An arginine reached out from a strand of the target, a response regulator from Oligoflexus, and met a pair of glutamates on the heavy chain of an antibody Fv. Around it, the site ran across a loop and two helices. The structures and outcomes that follow all came from computation, and no affinity was measured.

Target sequence: MAEPQRFAILIVDDEQDLCESLAYVLEDFGFETSTATTTAQAYHQIMNGRVDIVLSDVRMPGENGVEMIRRVRKQKPHEPVFILMTGFTDISEKDALAAGAEVMLRKPVKLEQLQVLLERIRKQLQEKAPA

Starting Fv: VH: EVKLHQSGAELVNPGASVKISCKAPGYTSTYYYLEWVKQRPGHGLEWIGEILTLDSETNYNEKFKDKATFTADTSSNTAYMQLSSLTSDDSAVYYCAKDTLAYWGQGTTVTVSS VL: DIELTQSPSSMYASLGERVTITCKASQDIKGAVNWFQQKPGKSPKTLIYHNDKLDDGVPSRFSGSGSGQDYSLIISSLEFEDMGIYYCLQHHQLPFTFGGGTKLELK

Structure prediction before any mutation:
Amino acid sequence: MAEPQRFAILIVDDEQDLCESLAYVLEDFGFETSTATTTAQAYHQIMNGRVDIVLSDVRMPGENGVEMIRRVRKQKPHEPVFILMTGFTDISEKDALAAGAEVMLRKPVKLEQLQVLLERIRKQLQEKAPA
Amino acid sequence: EVKLHQSGAELVNPGASVKISCKAPGYTSTYYYLEWVKQRPGHGLEWIGEILTLDSETNYNEKFKDKATFTADTSSNTAYMQLSSLTSDDSAVYYCAKDTLAYWGQGTTVTVSS
Amino acid sequence: DIELTQSPSSMYASLGERVTITCKASQDIKGAVNWFQQKPGKSPKTLIYHNDKLDDGVPSRFSGSGSGQDYSLIISSLEFEDMGIYYCLQHHQLPFTFGGGTKLELK
Repeated sequence: MAEPQRFAILIVDDEQDLCESLAYVLEDFGFETSTATTTAQAYHQIMNGRVDIVLSDVRMPGENGVEMIRRVRKQKPHEPVFILMTGFTDISEKDALAAGAEVMLRKPVKLEQLQVLLERIRKQLQEKAPA
Repeated sequence: EVKLHQSGAELVNPGASVKISCKAPGYTSTYYYLEWVKQRPGHGLEWIGEILTLDSETNYNEKFKDKATFTADTSSNTAYMQLSSLTSDDSAVYYCAKDTLAYWGQGTTVTVSS
Repeated sequence: DIELTQSPSSMYASLGERVTITCKASQDIKGAVNWFQQKPGKSPKTLIYHNDKLDDGVPSRFSGSGSGQDYSLIISSLEFEDMGIYYCLQHHQLPFTFGGGTKLELK
């Protein structure tokens, strides 16, 4: 049978249809997926479940994605891996990277960019995992 | 602080090409946009363009798209700008900058002489 | 392209005075403004990023503010080391563009 998915991605965006579309694509890339439409839902899932990678929009109602990273990093200094997606006016790249994002991609995000990035992150996570 | 290190000054003939490097410290984030900026005496600052170090996606200022070519080597954390078909108008100080121009390199002076 | 008009192009000010440098954009840039200081023979140094955020190690006498098309860099009490040329930059849309600069000199 197929191997179980090894790494879990949480998709965070206030548009449910976008979350579902991305989840389909990322499962085809070989990831286990979950979704959140608020940073509160995302934070809860990060703290109470297995989340290896977060793919999040920066602009969210209330708390933005960078503020969420800061909250998570108070409890989990090195994980999960955060990938942010932003428009040019949403937040500074300096702040996102200083908060602990692996990268802040400018919208529109191409699926080819995501695939390249996620393959590199998968290899990094595999190198850190116990045998 | 993030310190970008650029390659040294260049004295070149008209019509030649030059390649400037910009190295970011190993402790920086793995993937970021690197910006290139031109400064001529008395002309202020001009944005040339940027490269994403993830996949080498580039955005050029239309004024420079036939002059500048960007590349990046993620393994060495180094980006490059090649300037081609040099003329006296290309004599300038060239800067790299990181994280939407939050951090600046020391500059590389290019002098095009006859 | 978005044009940035800096004012004044040059100015003199006395130690301890409040200095205001303005940057007017040709359209709403939604706070996507950085401010830099450049001293003779040196690279630009970021003072303020993203409208009003003070860069690390920059003295608190520097501040940024503004919205829409109108932005300002403020030095609350001028010190001798503040001499130089100040630039604004918009990063609202490509291509990124700079203001023409403001030369600040001691009276």

Numbering runs sequentially along each chain, and antibody residues are marked heavy or light. The arginine was target R106, and its partners were heavy E35 and E50. Each variant was compared with the baseline, the best design up to that point.

## Heavy 33 and 55, light 49

The replacements were heavy Y33→W / heavy D55→N / light Y49→Q. Heavy Y33 had touched target E93 and R106, heavy D55 had grazed target Q113, and light Y49 had lain against target S92, K94 and D95. The calculation disfavored the variant.

The tryptophan hydrogen-bonded to the backbone of target M104 instead of R106, and the asparagine bonded to Q113. The glutamine kept only K94. That shrunken contact may have mattered, but the three effects could not be separated.

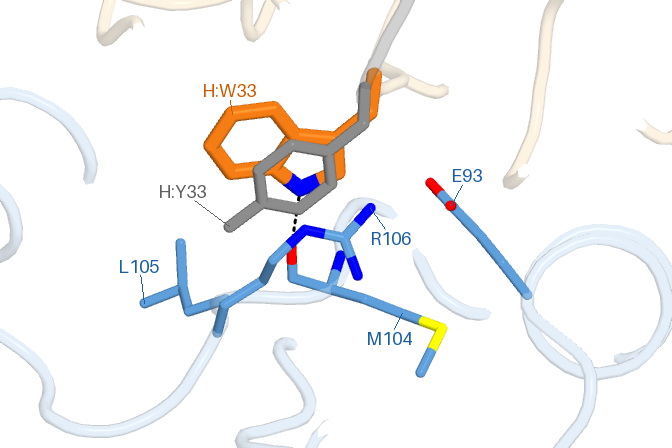
Heavy Y33→W near target E93, M104 and R106, with the old side chain gray, the new one orange and target residues blue. Dashes in these pictures mark polar contacts in a single prediction; the text counts only contacts that most of the models share.

## Heavy 99 in CDR-H3

Heavy D99→I replaced an aspartate that rested against target E93 and K94, its negative charge close to that of E93. Predicted affinity increased, and this became the baseline.

Isoleucine kept both contacts and added target L97. It probably helped by removing the repulsion and offering the leucine a nonpolar partner.

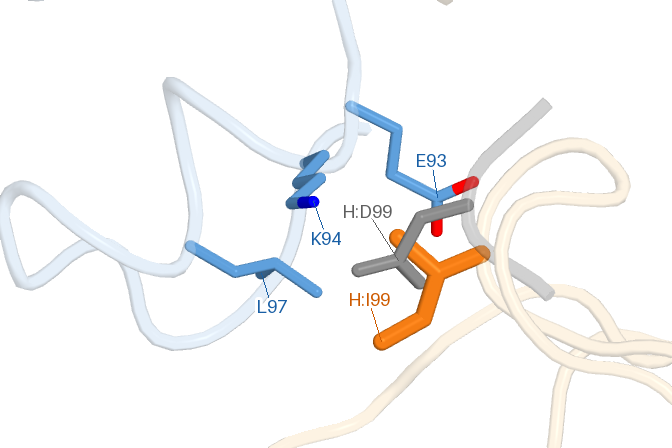
Heavy D99→I beside target E93, K94 and L97.

## Heavy 31 in CDR-H1

Heavy Y31→L removed a tyrosine that touched target E102 and V103 and hydrogen-bonded to Q124. By the model, the variant was less likely to bind.

Leucine held only V103, and a backbone hydrogen bond with E102 also disappeared. It seemingly lacked the reach and polar tip that this mixed surface called for.

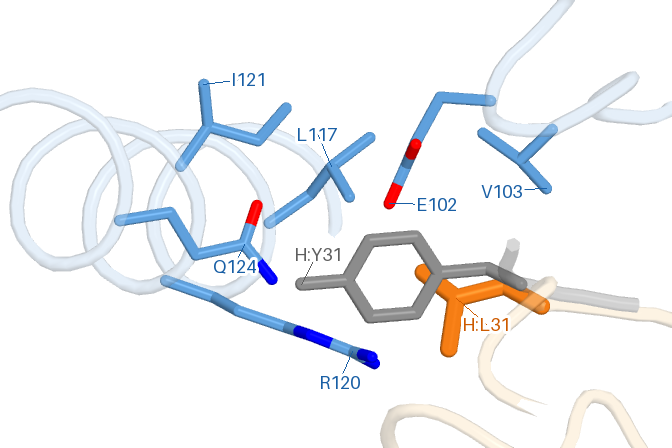
Heavy Y31→L with target E102, V103 and Q124.

## Proline at heavy 99

Heavy I99→P changed the residue nestled against target E93, K94 and L97. It was predicted to weaken binding greatly.

Proline lost K94, and neighboring heavy T100 lost its backbone hydrogen bond to E93. Heavy Y31 and Y33 each gave up a hydrogen bond too. The rigid ring may have distorted the loop, spreading the cost beyond one side chain.

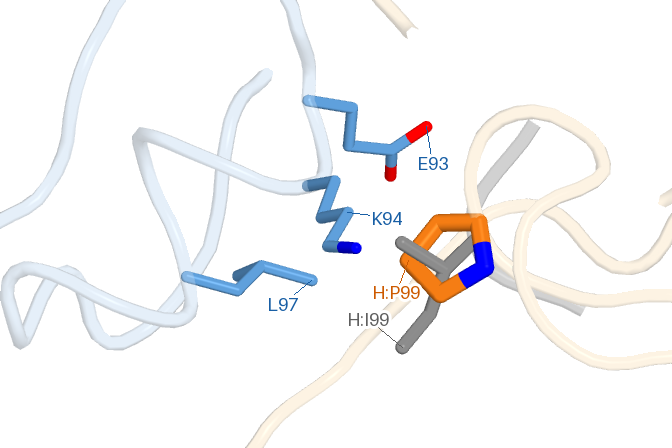
Heavy I99→P beside target E93, K94 and L97.

## Heavy 33, 54 and 55

This variant combined heavy Y33→Q / L54→D / D55→Y. The tyrosine had bonded to target E93 and R106, the leucine had leaned on target R120, and the aspartate had brushed target Q113 and V116. Predicted affinity fell sharply.

The antibody shifted on the target. Heavy D54 formed a salt bridge with R120 and heavy Y55 met Q113, but heavy Q33 hardly reached R106. The new peripheral contacts apparently could not offset losses at the center.

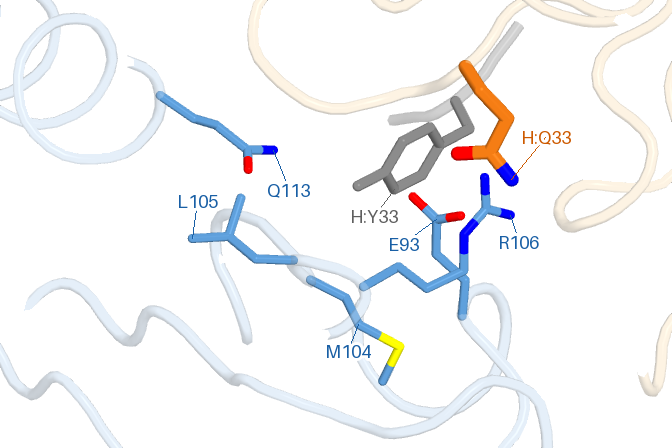
Heavy Y33→Q with target E93, R106 and Q113.

## Heavy 103 and light 96

Heavy Y103→I / light F96→N exchanged two aromatics, the first skimming target K94 and the second resting on target F88. The calculation strongly disfavored the pair.

Isoleucine found no lasting contact, and asparagine scarcely met F88. The Fv moved, and the salt bridge from heavy E35 to target R106 broke. One or both rings may have supported the shape of the binding surface.

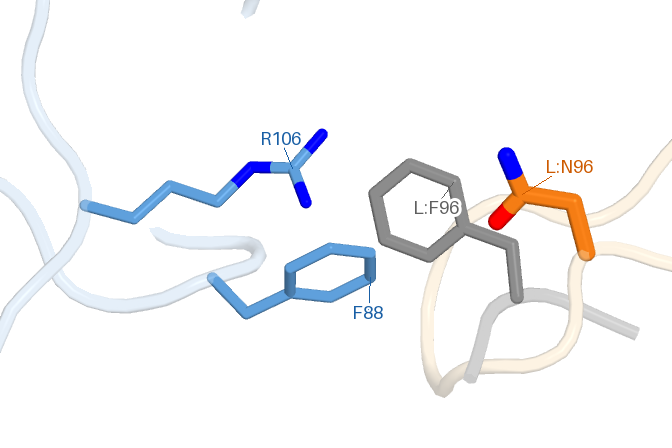
Light F96→N near target F88 and R106.

## Heavy 57 and light 30

In heavy E57→D / light K30→H, the outgoing glutamate had hydrogen-bonded to target Q113 and the lysine had touched target T89. This variant was more likely to bind, by the model, and both replacements were carried forward.

Aspartate kept the bond, settled against Q113 and formed a salt bridge with target K110, while histidine stayed on T89. The shorter acid may have fitted better, though it was not tried alone.

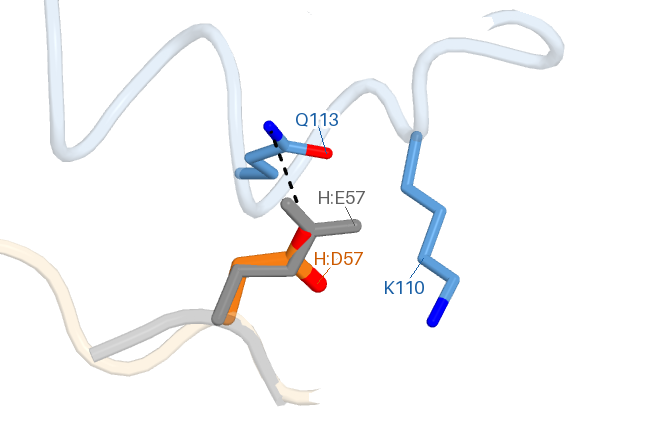
Heavy E57→D beside target K110 and Q113.

## Heavy 55 and 56, light 55

Next came heavy D55→N / heavy S56→D / light D55→N. Heavy D55 had only grazed target V116 and R120, heavy S56 had no persistent contact, and light D55 had a salt bridge with target K94. The set was predicted to strengthen binding and became the baseline.

Heavy N55 lay against target L117 and hydrogen-bonded to the backbone of Q113 and L117, plausibly because an amide can donate hydrogen bonds where a carboxylate cannot. Heavy D56 stayed out of contact. Light N55 hydrogen-bonded to K94, as did heavy Y103, while light D56 took over the salt bridge. No single replacement could be credited.

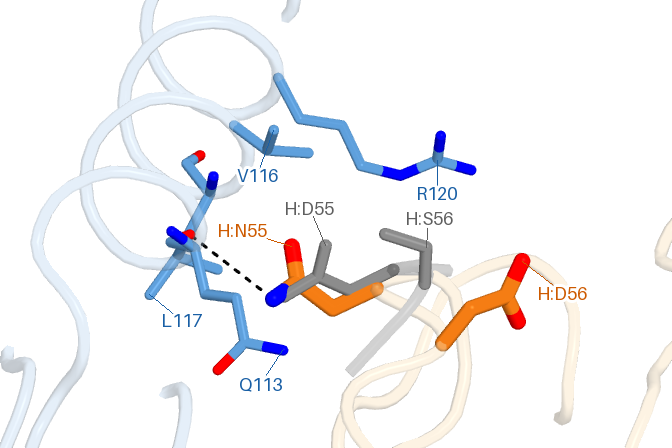
Heavy D55→N / S56→D near target Q113, V116, L117 and R120.

## Light 49 in the framework

Light Y49→R replaced the ring that covered target S92, K94 and D95 and hydrogen-bonded to D95. Predicted affinity decreased.

Arginine bonded to S92 and made a salt bridge with D95, but light K53 lost its own bridge to that residue. The new positive charge also sat close to K94. In effect, the variant seemed to swap one salt bridge for another while adding repulsion.

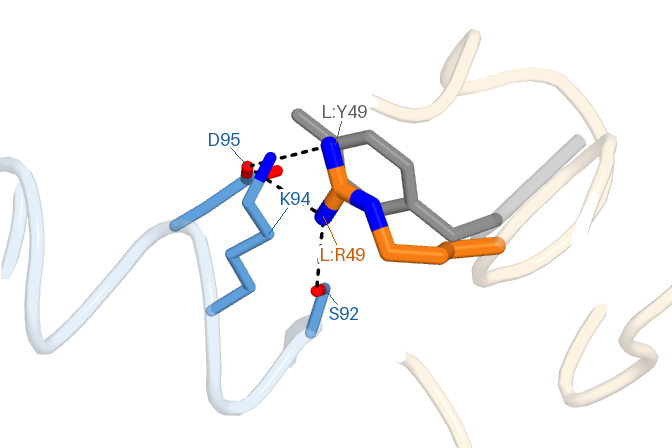
Light Y49→R with target S92, K94 and D95.

## Heavy 31 and 99, light 55

The replacements were heavy Y31→D / heavy I99→P / light N55→D. The tyrosine had spanned target E102, V103, L117 and R120, the isoleucine had touched target E93, K94 and L97, and the asparagine had bonded to K94. The model made this variant far less likely to bind.

Light D55 regained its salt bridge, but proline lost steady contact and heavy D31 faced the like charge of E102. Proline had already been costly alone, so the aspartates' share was uncertain.

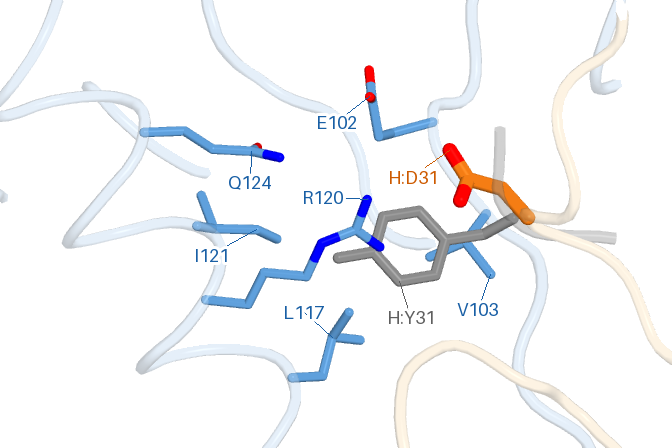
Heavy Y31→D near target E102, V103, L117 and R120.

## Light 92 in CDR-L3

Light H92→Y changed a ring that sat against target F88. Predicted affinity was essentially unchanged, and the baseline stayed.

Tyrosine made the same contact, while one hydrogen bond appeared elsewhere and another vanished. Either ring seemed adequate here.

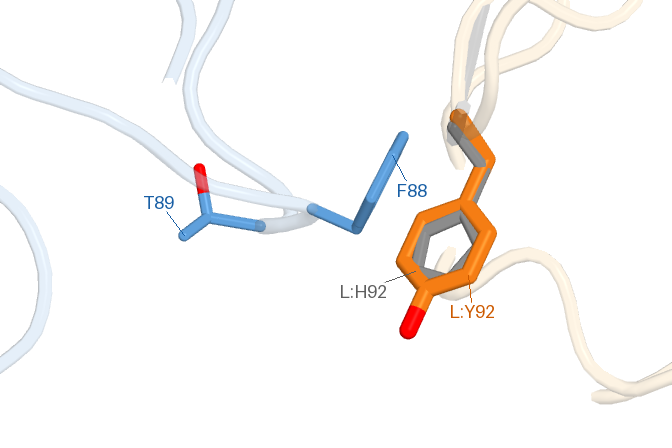
Light H92→Y beside target F88 and T89.

## Heavy 32 and light 53

Heavy Y32→R / light K53→L altered a tyrosine at the fringe of target E93 and L97 and a lysine salt-bridged to target D95. The variant was heavily disfavored by the calculation.

The model could not place the antibody reliably, so there were no new contacts to interpret. Leucine could not have kept the salt bridge, but the cause remained unresolved.

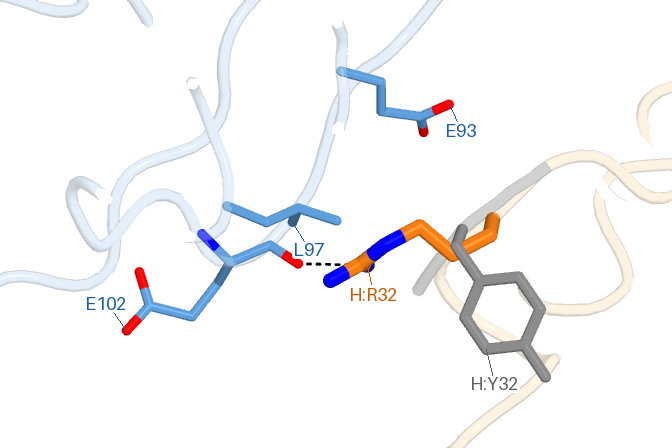
Heavy Y32→R with target E93, L97 and E102.

## Light 94 in CDR-L3

Light L94→G removed a side chain that only brushed target R106. The calculation showed no clear preference, and leucine was retained.

Glycine made no stable contact, suggesting that the leucine had contributed little.

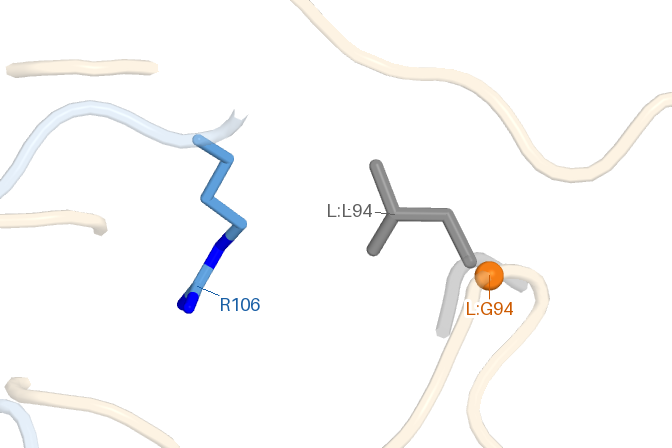
Light L94→G near target R106.

## Arginine at heavy 99

Heavy I99→R put a positive charge where isoleucine had met target E93, K94 and L97. A large drop in predicted affinity followed.

Arginine touched K94 and L97 but formed no salt bridge with E93. Heavy T100 lost its hydrogen bond to target R106, and heavy Y103 lost its bond to K94. With both charges nearby on the target, the spot probably suited a compact, neutral side chain that left the backbone undisturbed.

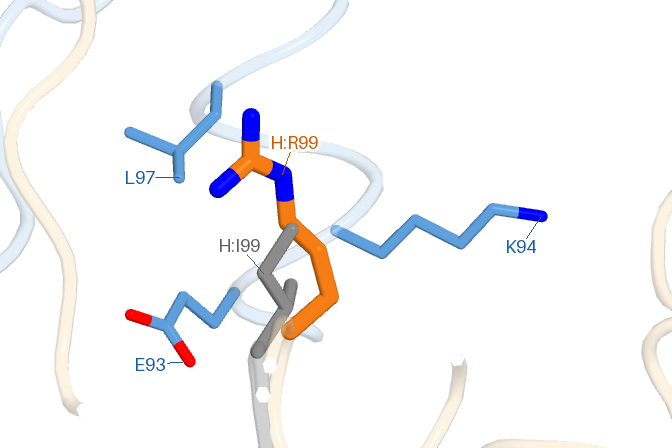
Heavy I99→R beside target E93, K94 and L97.

## Heavy 33 and light 55

Heavy Y33→R / light N55→D changed the tyrosine bonded to target E93 and R106 and the asparagine bonded to target K94. Together they were predicted to weaken binding severely.

Arginine reached the backbone of target M104 but lost E93 and brought its charge alongside R106, a likely source of repulsion. Light D55 formed a salt bridge with K94 as light D56 lost one.

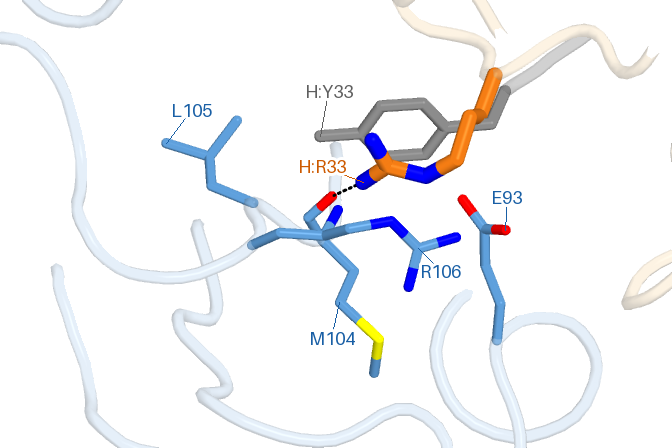
Heavy Y33→R with target E93, M104 and R106.

## Leucine at heavy 33

Heavy Y33→L came alone. The tyrosine had lain against target E93 and R106, bonding to E93 through its own backbone and to the backbone of R106. The variant was much less likely to bind, by the model.

Leucine kept only a faint contact with R106. This isolated the position's importance and suggested that the ring and hydroxyl together fitted the site in a way nonpolar bulk did not.

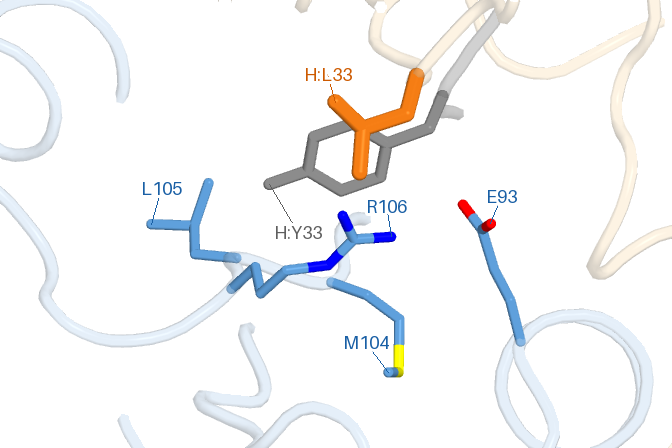
Heavy Y33→L with target E93 and R106.

## Heavy 32 and 57

Heavy Y32→F / D57→Q replaced a tyrosine that skimmed target E93 and L97 and an aspartate now resting on target Q113. Predicted affinity held about level, so neither was adopted.

Both new residues kept those contacts, although heavy N55 lost its bond to the backbone of target L117. Neither the hydroxyl nor the charge appeared essential in this baseline.

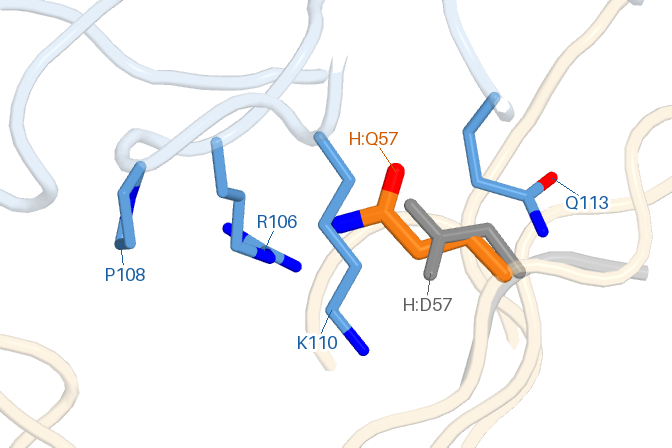
Heavy D57→Q near target K110 and Q113.

## The resulting design

The best design carried heavy D55→N / S56→D / E57→D / D99→I and light K30→H / D55→N. The calculation favored it greatly over the start and modelled its interface with confidence.

Final Fv: VH: EVKLHQSGAELVNPGASVKISCKAPGYTSTYYYLEWVKQRPGHGLEWIGEILTLNDDTNYNEKFKDKATFTADTSSNTAYMQLSSLTSDDSAVYYCAKITLAYWGQGTTVTVSS VL: DIELTQSPSSMYASLGERVTITCKASQDIHGAVNWFQQKPGKSPKTLIYHNDKLNDGVPSRFSGSGSGQDYSLIISSLEFEDMGIYYCLQHHQLPFTFGGGTKLELK

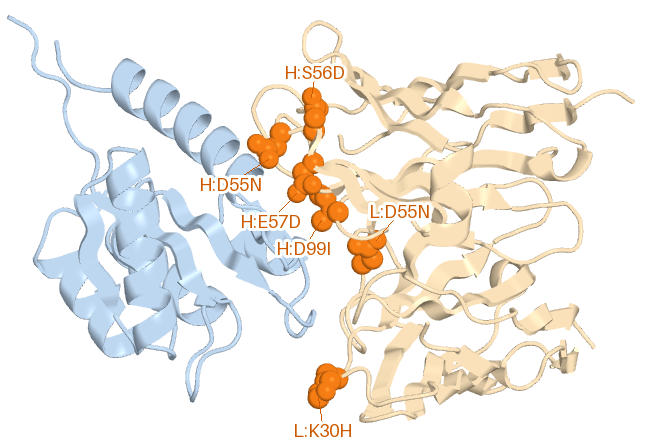
The final complex, with the target pale blue, the antibody pale orange and side chains that differ from the start as orange spheres.

## What this target wanted

The predictions favored a binder centered on target E93 and R106. Heavy Y33 and T100 hydrogen-bonded to both, while heavy E35 and E50 supplied negative charge for the arginine. Beside them, isoleucine at heavy 99 was preferred to either charge or proline, and tyrosine at heavy 31 spanned the surface from target E102 to R120.

Target K94 and D95 were served by neutral light Y49, with light D56 and K53 providing the opposite charges. Heavy N55, adopted as part of a group, offered an amide to the target's helix backbone. Light 92 and 94 tolerated change, as did heavy 32 and 57 with mild replacements.

The predictions argued against replacing heavy Y31, heavy Y33 or light Y49, or removing the rings at heavy 103 and light 96 together. They also disfavored a new salt bridge that displaced an existing one, and designs that put an added charge beside a like charge on the target.